# Reading a minibinder's interface with a DNA repair methyltransferase

The starting design is an 86-residue minibinder that lies with its second and third helices against the target, methylated-DNA--protein-cysteine methyltransferase from Bacillaceae. All structures and binding effects described here are computed; none come from measurements.

Target sequence: MKFVKLDSPIGPLSIVRSEKGICSVNFYHMIESTELTLDEQDALLQKAAVQLSQYFNRERHVFDLTLDIKGTLFQENVWRALCSIPFGKTVSYQEIAVMCGNHKAVRAVGQANKRNPVPIIIPCHRVIGKNKSMTGYSGKEIDKKMRLLQLEGAL

Starting binder: MLSSEELKAKIAELMRQNKEDYLDASEALANAKSILQKKGSGVFEFTDSNGQTLTWSVSKDSKEELDELERLIDEIDDYYDELENQ

Predicted complex (target, then binder):
Amino acid sequence: MKFVKLDSPIGPLSIVRSEKGICSVNFYHMIESTELTLDEQDALLQKAAVQLSQYFNRERHVFDLTLDIKGTLFQENVWRALCSIPFGKTVSYQEIAVMCGNHKAVRAVGQANKRNPVPIIIPCHRVIGKNKSMTGYSGKEIDKKMRLLQLEGAL
Amino acid sequence: MLSSEELKAKIAELMRQNKEDYLDASEALANAKSILQKKGSGVFEFTDSNGQTLTWSVSKDSKEELDELERLIDEIDDYYDELENQ
């Protein structure tokens, strides 16, 4: 797999691609390994880096990137529902569960949301607890979620 | 594969032992329901943090099996809601 590094207002990022598309976004700078090569000249990775930079400059609200993400059928349903949340808007975990055809699966939605392999591009940060709760995110993840929502004008 | 009674007993055990296993079991049940809705039959399969695998077959054409899956999802959510309110 190939990757590129990006600096952002929320800290270091790495963008990873497979042969089929973008497969992860990480909140740290990765290093090369046997199976992971830094490639700053890769066309798709540069397209992703440009689009993320445009997003952080508030010039882009919708991503146009080929993704190669894999999950259970339920996870894929959740991630697809997340993509319908507009920039600057938020929804509850319960609303996502309804969109997935299982209004009782609120905690399962939380787990699937947490397991999003491409945060920001798939906007898992736009899901909040019903009482404006940030529970379900770690302390560092809560900070990044809040900063993304503030950037979008959704707080 | 576990019977519905064996699955209930194991889920109750997971609720006492490990919050992450409870949350992962909840996601596995939701996935089984998604497969059932799409394909007319499905299998709940989940391996807990102790390496123990829970397996349960469900069919959309069997009202009793569908009702049991929905009841188990409700029990997990209700139990968690009760813990948060204590």

Along the binder's helix 2, Tyr22, Leu23, Asp24 and Glu27 meet a target helix bearing Arg107, Gln111 and Arg115. Glu27 also reaches the target's Phe74 and Gln75, and binder residues 30 to 38 lie mostly around the target's Leu73 and Phe74. From helix 3, the binder's Asp74, Asp77 and Asp81 pair with the target's Lys104 and Arg107.

Each candidate carries binder mutations and is compared with the baseline, the best design so far.

## Along helix 2

Can you tell me if proline in place of Asp24, leucine in place of Glu27 and histidine in place of Gln37 compromise predicted binding? Yes, severely, and no reliable pose emerges. The original residues supply two salt bridges to target Arg115 and hydrogen bonds to target Gln75, Gln111 and Gly101. Losing both charges could matter, as could proline's tendency to break helices, but the effects cannot be separated.

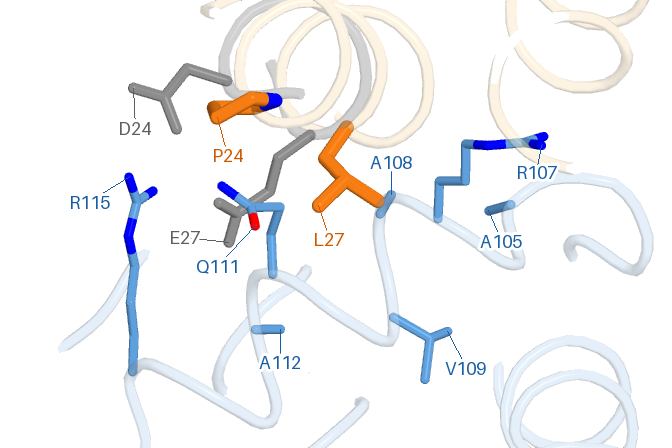
Leu27 and Pro24, laid onto the earlier pose near target Gln111 and Arg115, with old side chains gray, new ones orange and target residues blue. Here and below, any dashes link polar atoms that lie close in one sampled model; the discussion ignores those that don't recur across predictions.

If we swap in leucine in place of Asp24, does the binder hold on any differently? Not really; the prediction is about the same. The hydrogen bond to target Gln111 and salt bridge to target Arg115 give way to a glancing contact with that arginine, and binder Glu27 stops packing against target Phe74. Asp24 seems dispensable, perhaps because Glu27 still pairs with Arg115.

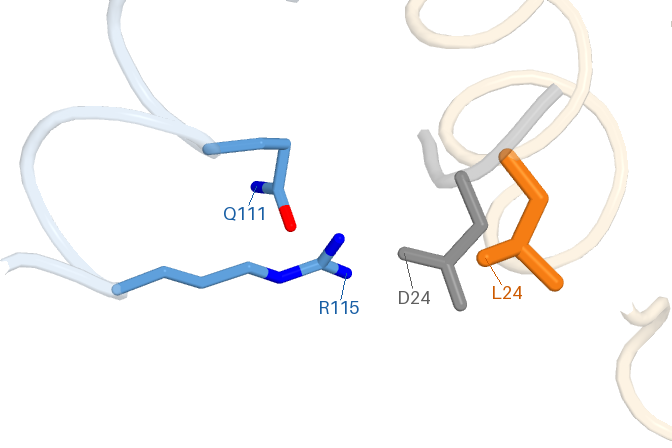
Leucine in place of Asp24, beside target Gln111 and Arg115.

Should methionine in place of Gln37 go into affinity maturation? It is optional, as predicted binding seems unaffected. Glutamine hydrogen-bonds to the backbone of target Gly101, which methionine only grazes. Binder Glu20 gains a hydrogen bond to target Gln111, possibly compensating. The starting design remains the baseline.

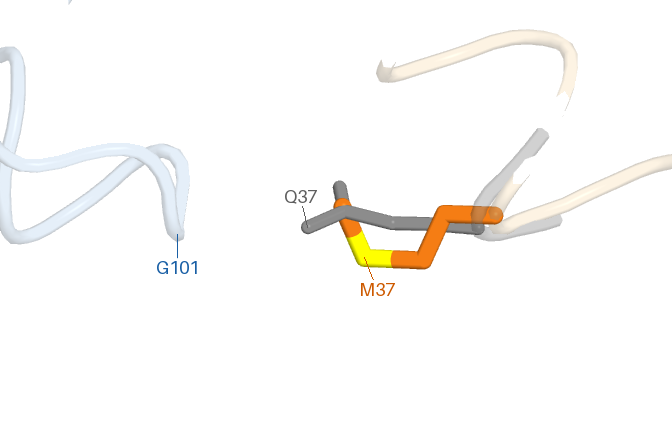
Methionine in place of Gln37, near target Gly101.

Do proline in place of Glu20 and serine in place of Glu27 compromise binding? Yes, the prediction is far worse, with no dependable pose. Glu20 only brushes target Gln111, whereas Glu27 packs against target Phe74, Ala108 and Gln111 and bonds to Gln75 and Arg115. Serine is probably too short for that job, though proline may also distort the helix.

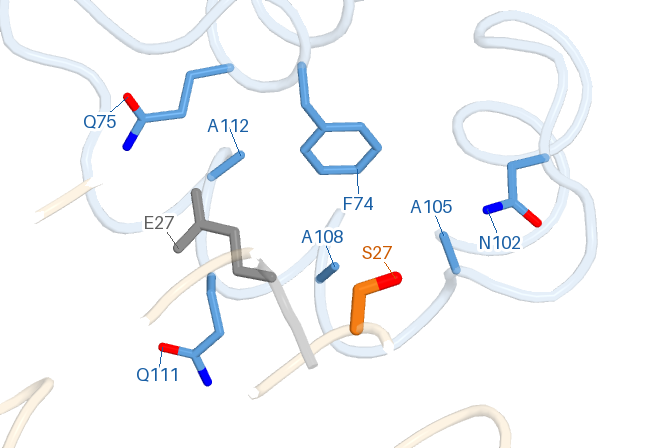
Serine in place of Glu27, among target Phe74, Gln75, Ala108 and Gln111.

With threonine in place of Leu23, aspartate in place of Ser26 and glycine in place of Ser34, does the hold change? Yes, the binder is predicted to lose much of it, and its placement becomes uncertain. Leu23 packs against target Arg107 and Gln111, Ser26 skims target Arg107 and Ala108, and Ser34 rests on target Leu73 and Phe74. Reduced packing and three poorer helix formers may all contribute.

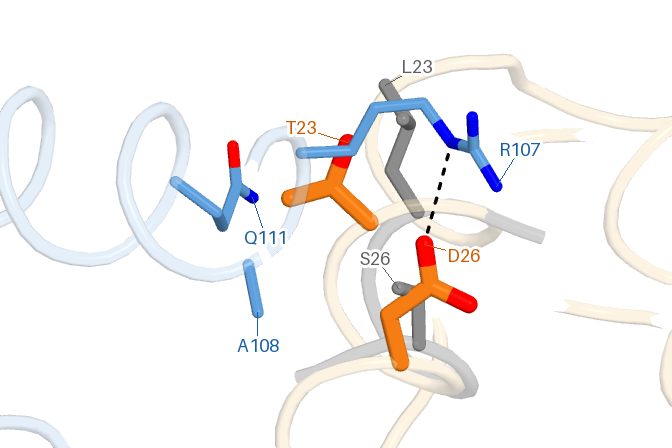
Threonine in place of Leu23 and aspartate in place of Ser26, near target Arg107, Ala108 and Gln111.

## The helices around the target's arginines

Should methionine in place of Tyr22 and leucine in place of Ile76 go forward? Yes, together they boost predicted binding and become the baseline. Tyr22 packs against target Arg107 and hydrogen-bonds to it, while Met22 and both residues at binder position 76 make no steady target contact. The binder's Ile73 and Asp74 now engage Arg107, its Asp81 lets go, and its Ser34 leaves target Phe74. Removing the ring may let the arginine settle against helix 3, but neither mutation is tested alone.

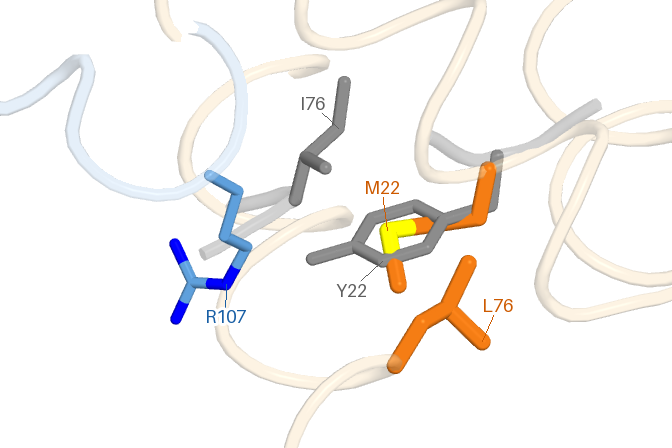
Methionine in place of Tyr22 and leucine in place of Ile76, with target Arg107.

Can you tell if tyrosine in place of Glu27 compromises binding? It does, heavily, in the prediction, and no trustworthy pose remains. Glutamate fits among target Phe74, Gln75, Ala108, Gln111 and Arg115, hydrogen-bonding to Gln75 and pairing with Arg115. This lone mutation shows that the position matters: a bulky neutral ring cannot form the salt bridge and probably crowds the site.

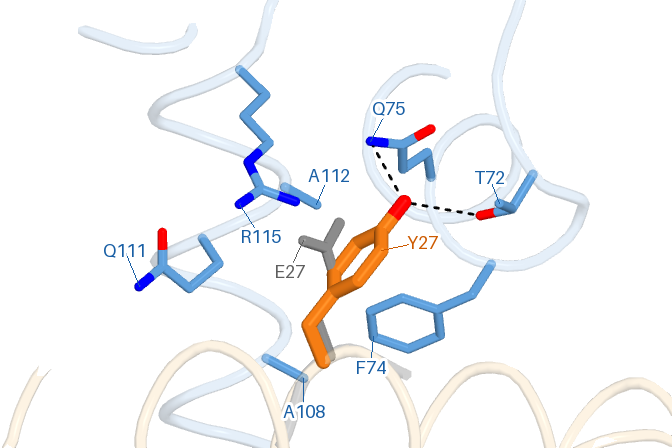
Tyrosine in place of Glu27, among target Phe74, Gln75, Gln111 and Arg115.

If we use valine in place of Glu27 and phenylalanine in place of Asp74, does the binder hold on differently? Yes, its predicted hold is far weaker, without a convincing pose. The two acids pair with target Arg115 and Arg107, respectively. Neither hydrophobic replacement can do that, although their shares of the loss are unknown.

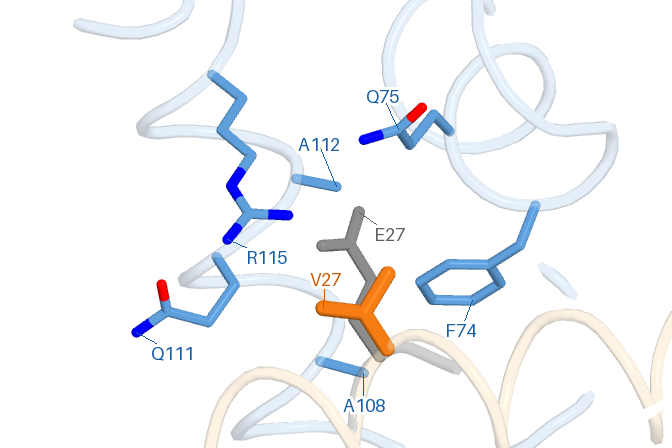
Valine in place of Glu27, near target Phe74, Gln75 and Arg115.

Should glutamate in place of Asp77 enter affinity maturation? No, it seems to undermine predicted binding. Both acids, on helix 3, pack against target Arg107 and form a salt bridge with it, so the contacts do not explain the decline. The longer side chain may simply fit less comfortably.

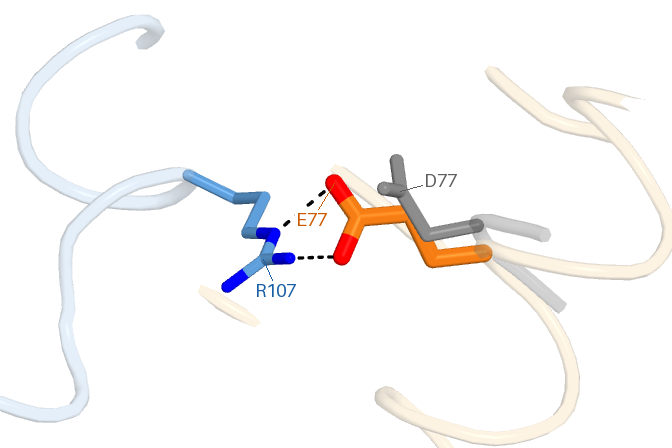
Glutamate in place of Asp77, beside target Arg107.

Does methionine in place of Glu70 compromise binding? Yes, the computed binding is weaker. This helix 3 position trades packing on target Lys104 for Ala105, and binder Ile73 and Asp74 lose target Arg107. Binder Glu20, Lys33 and Ser34 gain contacts with target Gln111, Asn102 and Phe74, respectively, without rescuing the candidate. An acid may suit the positively charged neighborhood better.

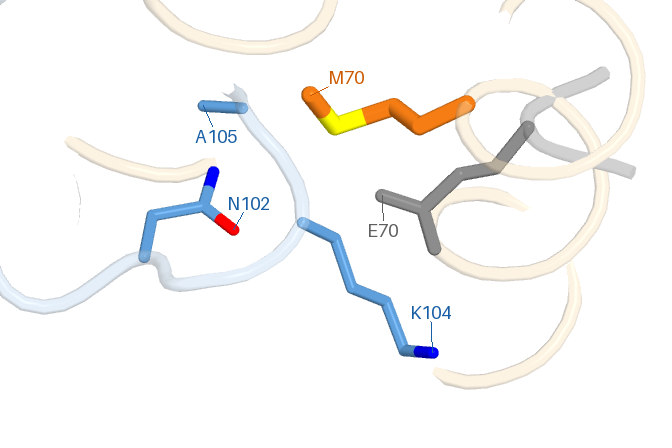
Methionine in place of Glu70, near target Asn102, Lys104 and Ala105.

## Strand 1 and the helix 2 face

If we swap in threonine in place of Glu45, does the binder hold on any differently? Yes, it is predicted to hold better, and this candidate becomes the baseline. Neither residue has a steady target contact from strand 1. Binder Ile35 loosens from target Leu73, and binder Ile73 and Asp74 lose target Arg107, so contacts do not account for the gain. Threonine favors strands and might steady the fold.

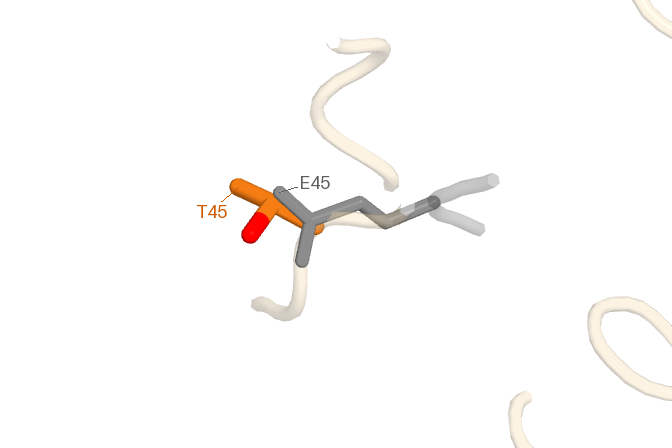
Threonine in place of Glu45, with no target residue close enough to draw.

Should serine in place of Asp24, leucine in place of Asn31 and serine in place of Asp77 go forward? No, predicted binding falls steeply and the pose is unresolved. Asn31 packs on target Thr72 and Phe74 and hydrogen-bonds to the backbone of target Leu73 and Phe74, bonds a leucine side chain cannot make. The serines give up salt bridges to target Arg115 and Arg107. Since Asp24 tolerates leucine, the other two mutations are likelier causes, though neither is isolated.

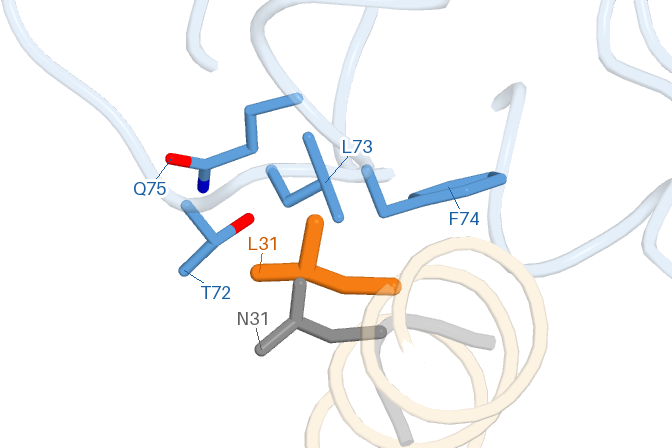
Leucine in place of Asn31, laid onto the earlier pose beside target Thr72, Leu73 and Phe74.

Can you tell me if arginine in place of Glu20 and aspartate in place of Glu27 compromise binding? Yes, the modelled loss is large, leaving no credible pose. In this baseline Glu20 pairs with target Lys114, which arginine would tend to repel. Aspartate keeps Glu27's charge but may be too short to bridge target Gln75 and Arg115. Either change could be responsible.

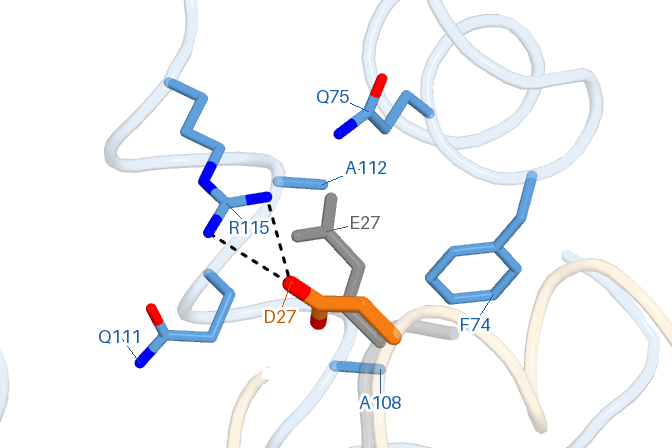
Aspartate in place of Glu27, near target Phe74, Gln75 and Arg115.

With tyrosine in place of Lys33, glutamate in place of Ile35 and lysine in place of Glu75, does the hold change? Yes, it improves in the prediction, and all three join the baseline. Binder Glu35 packs against target Leu73, which isoleucine only grazes, presumably using its longer carbon stem. Binder position 33 still just brushes target Asn102, and position 75 has no steady target contact. Binder Ile73 and Asp74 regain target Arg107, but no single mutation can take the credit.

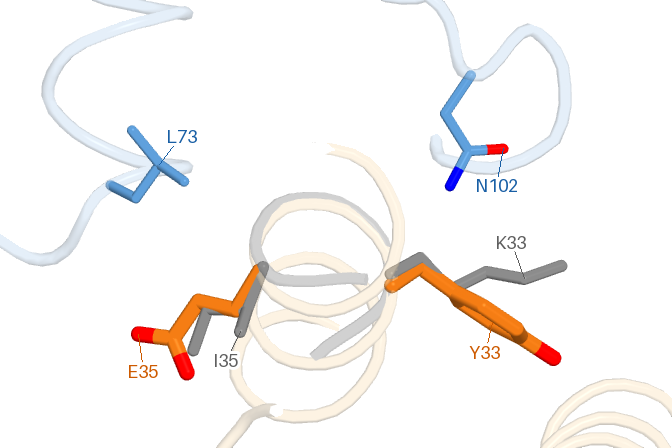
Glutamate in place of Ile35 and tyrosine in place of Lys33, near target Leu73 and Asn102.

Should leucine in place of Glu27, alanine in place of Tyr33 and arginine in place of Glu35 go into affinity maturation? No, they greatly undermine predicted binding. Leu27 keeps most of the packing, including target Phe74, but loses the hydrogen bond to target Gln75 and the salt bridge to Arg115. Ala33 still skims target Asn102, while Arg35 scarcely reaches target Leu73. Binder Glu70 and Ile73 also lose target Lys104 and Arg107. Packing alone seems insufficient at position 27, though the accompanying mutations leave room for doubt.

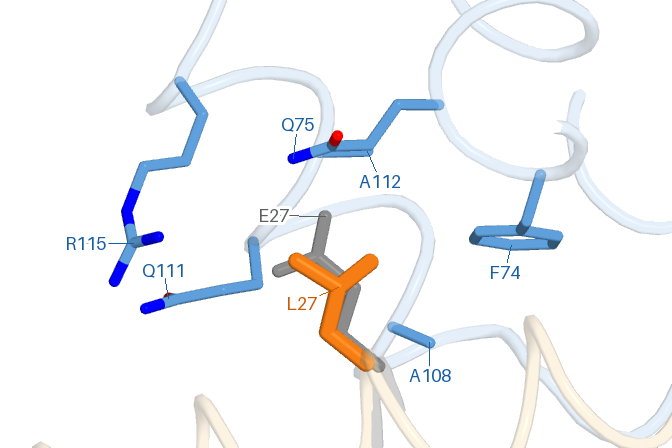
Leucine in place of Glu27, among target Phe74, Gln75, Ala112 and Arg115.

## What this target wants from a binder

The best design carries Met22, Tyr33, Glu35, Thr45, Lys75 and Leu76. It is predicted to bind far better than the start, with a confidently modelled interface.

Final binder: MLSSEELKAKIAELMRQNKEDMLDASEALANAYSELQKKGSGVFTFTDSNGQTLTWSVSKDSKEELDELERLIDKLDDYYDELENQ

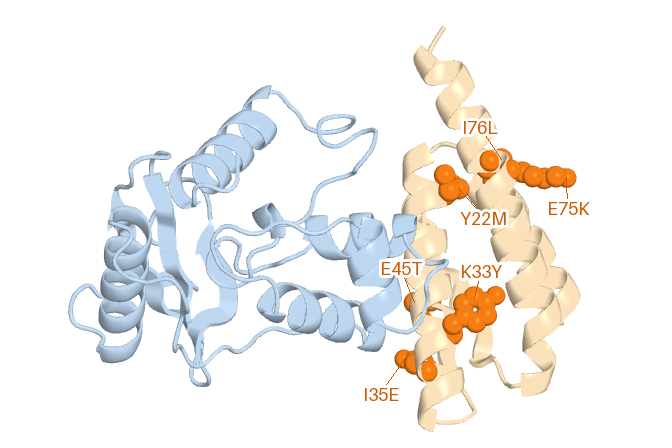
The final complex, with the target pale blue, the binder pale orange and side chains that differ from the start as orange spheres.

The predictions favor keeping glutamate at binder position 27, where it packs against target Phe74 and reaches both Gln75 and Arg115. Every candidate that replaces it fares far worse, although only tyrosine is tested alone. They also favor acids facing the target's positive residues: Glu20 at Lys114, Glu70 at Lys104, Asp74 and Asp77 at Arg107, and Asp81 at Lys132. At binder position 77, aspartate is preferred to the longer glutamate.

Binder Asn31 supplies hydrogen bonds to the target's backbone, Leu23 and Ile73 pack against target Arg107, and Ala30, Ser34, Glu35 and Lys38 cover the patch around target Leu73 and Phe74. None of these roles is tested in isolation. Binder positions 24 and 37 each tolerate a hydrophobic replacement, and threonine at 45 improves the prediction from outside the interface.

The predictions argue against replacing Glu27, lengthening Asp77 or putting methionine at 70. More tentatively, they discourage proline or glycine in helix 2 and positive side chains facing the target's lysines and arginines.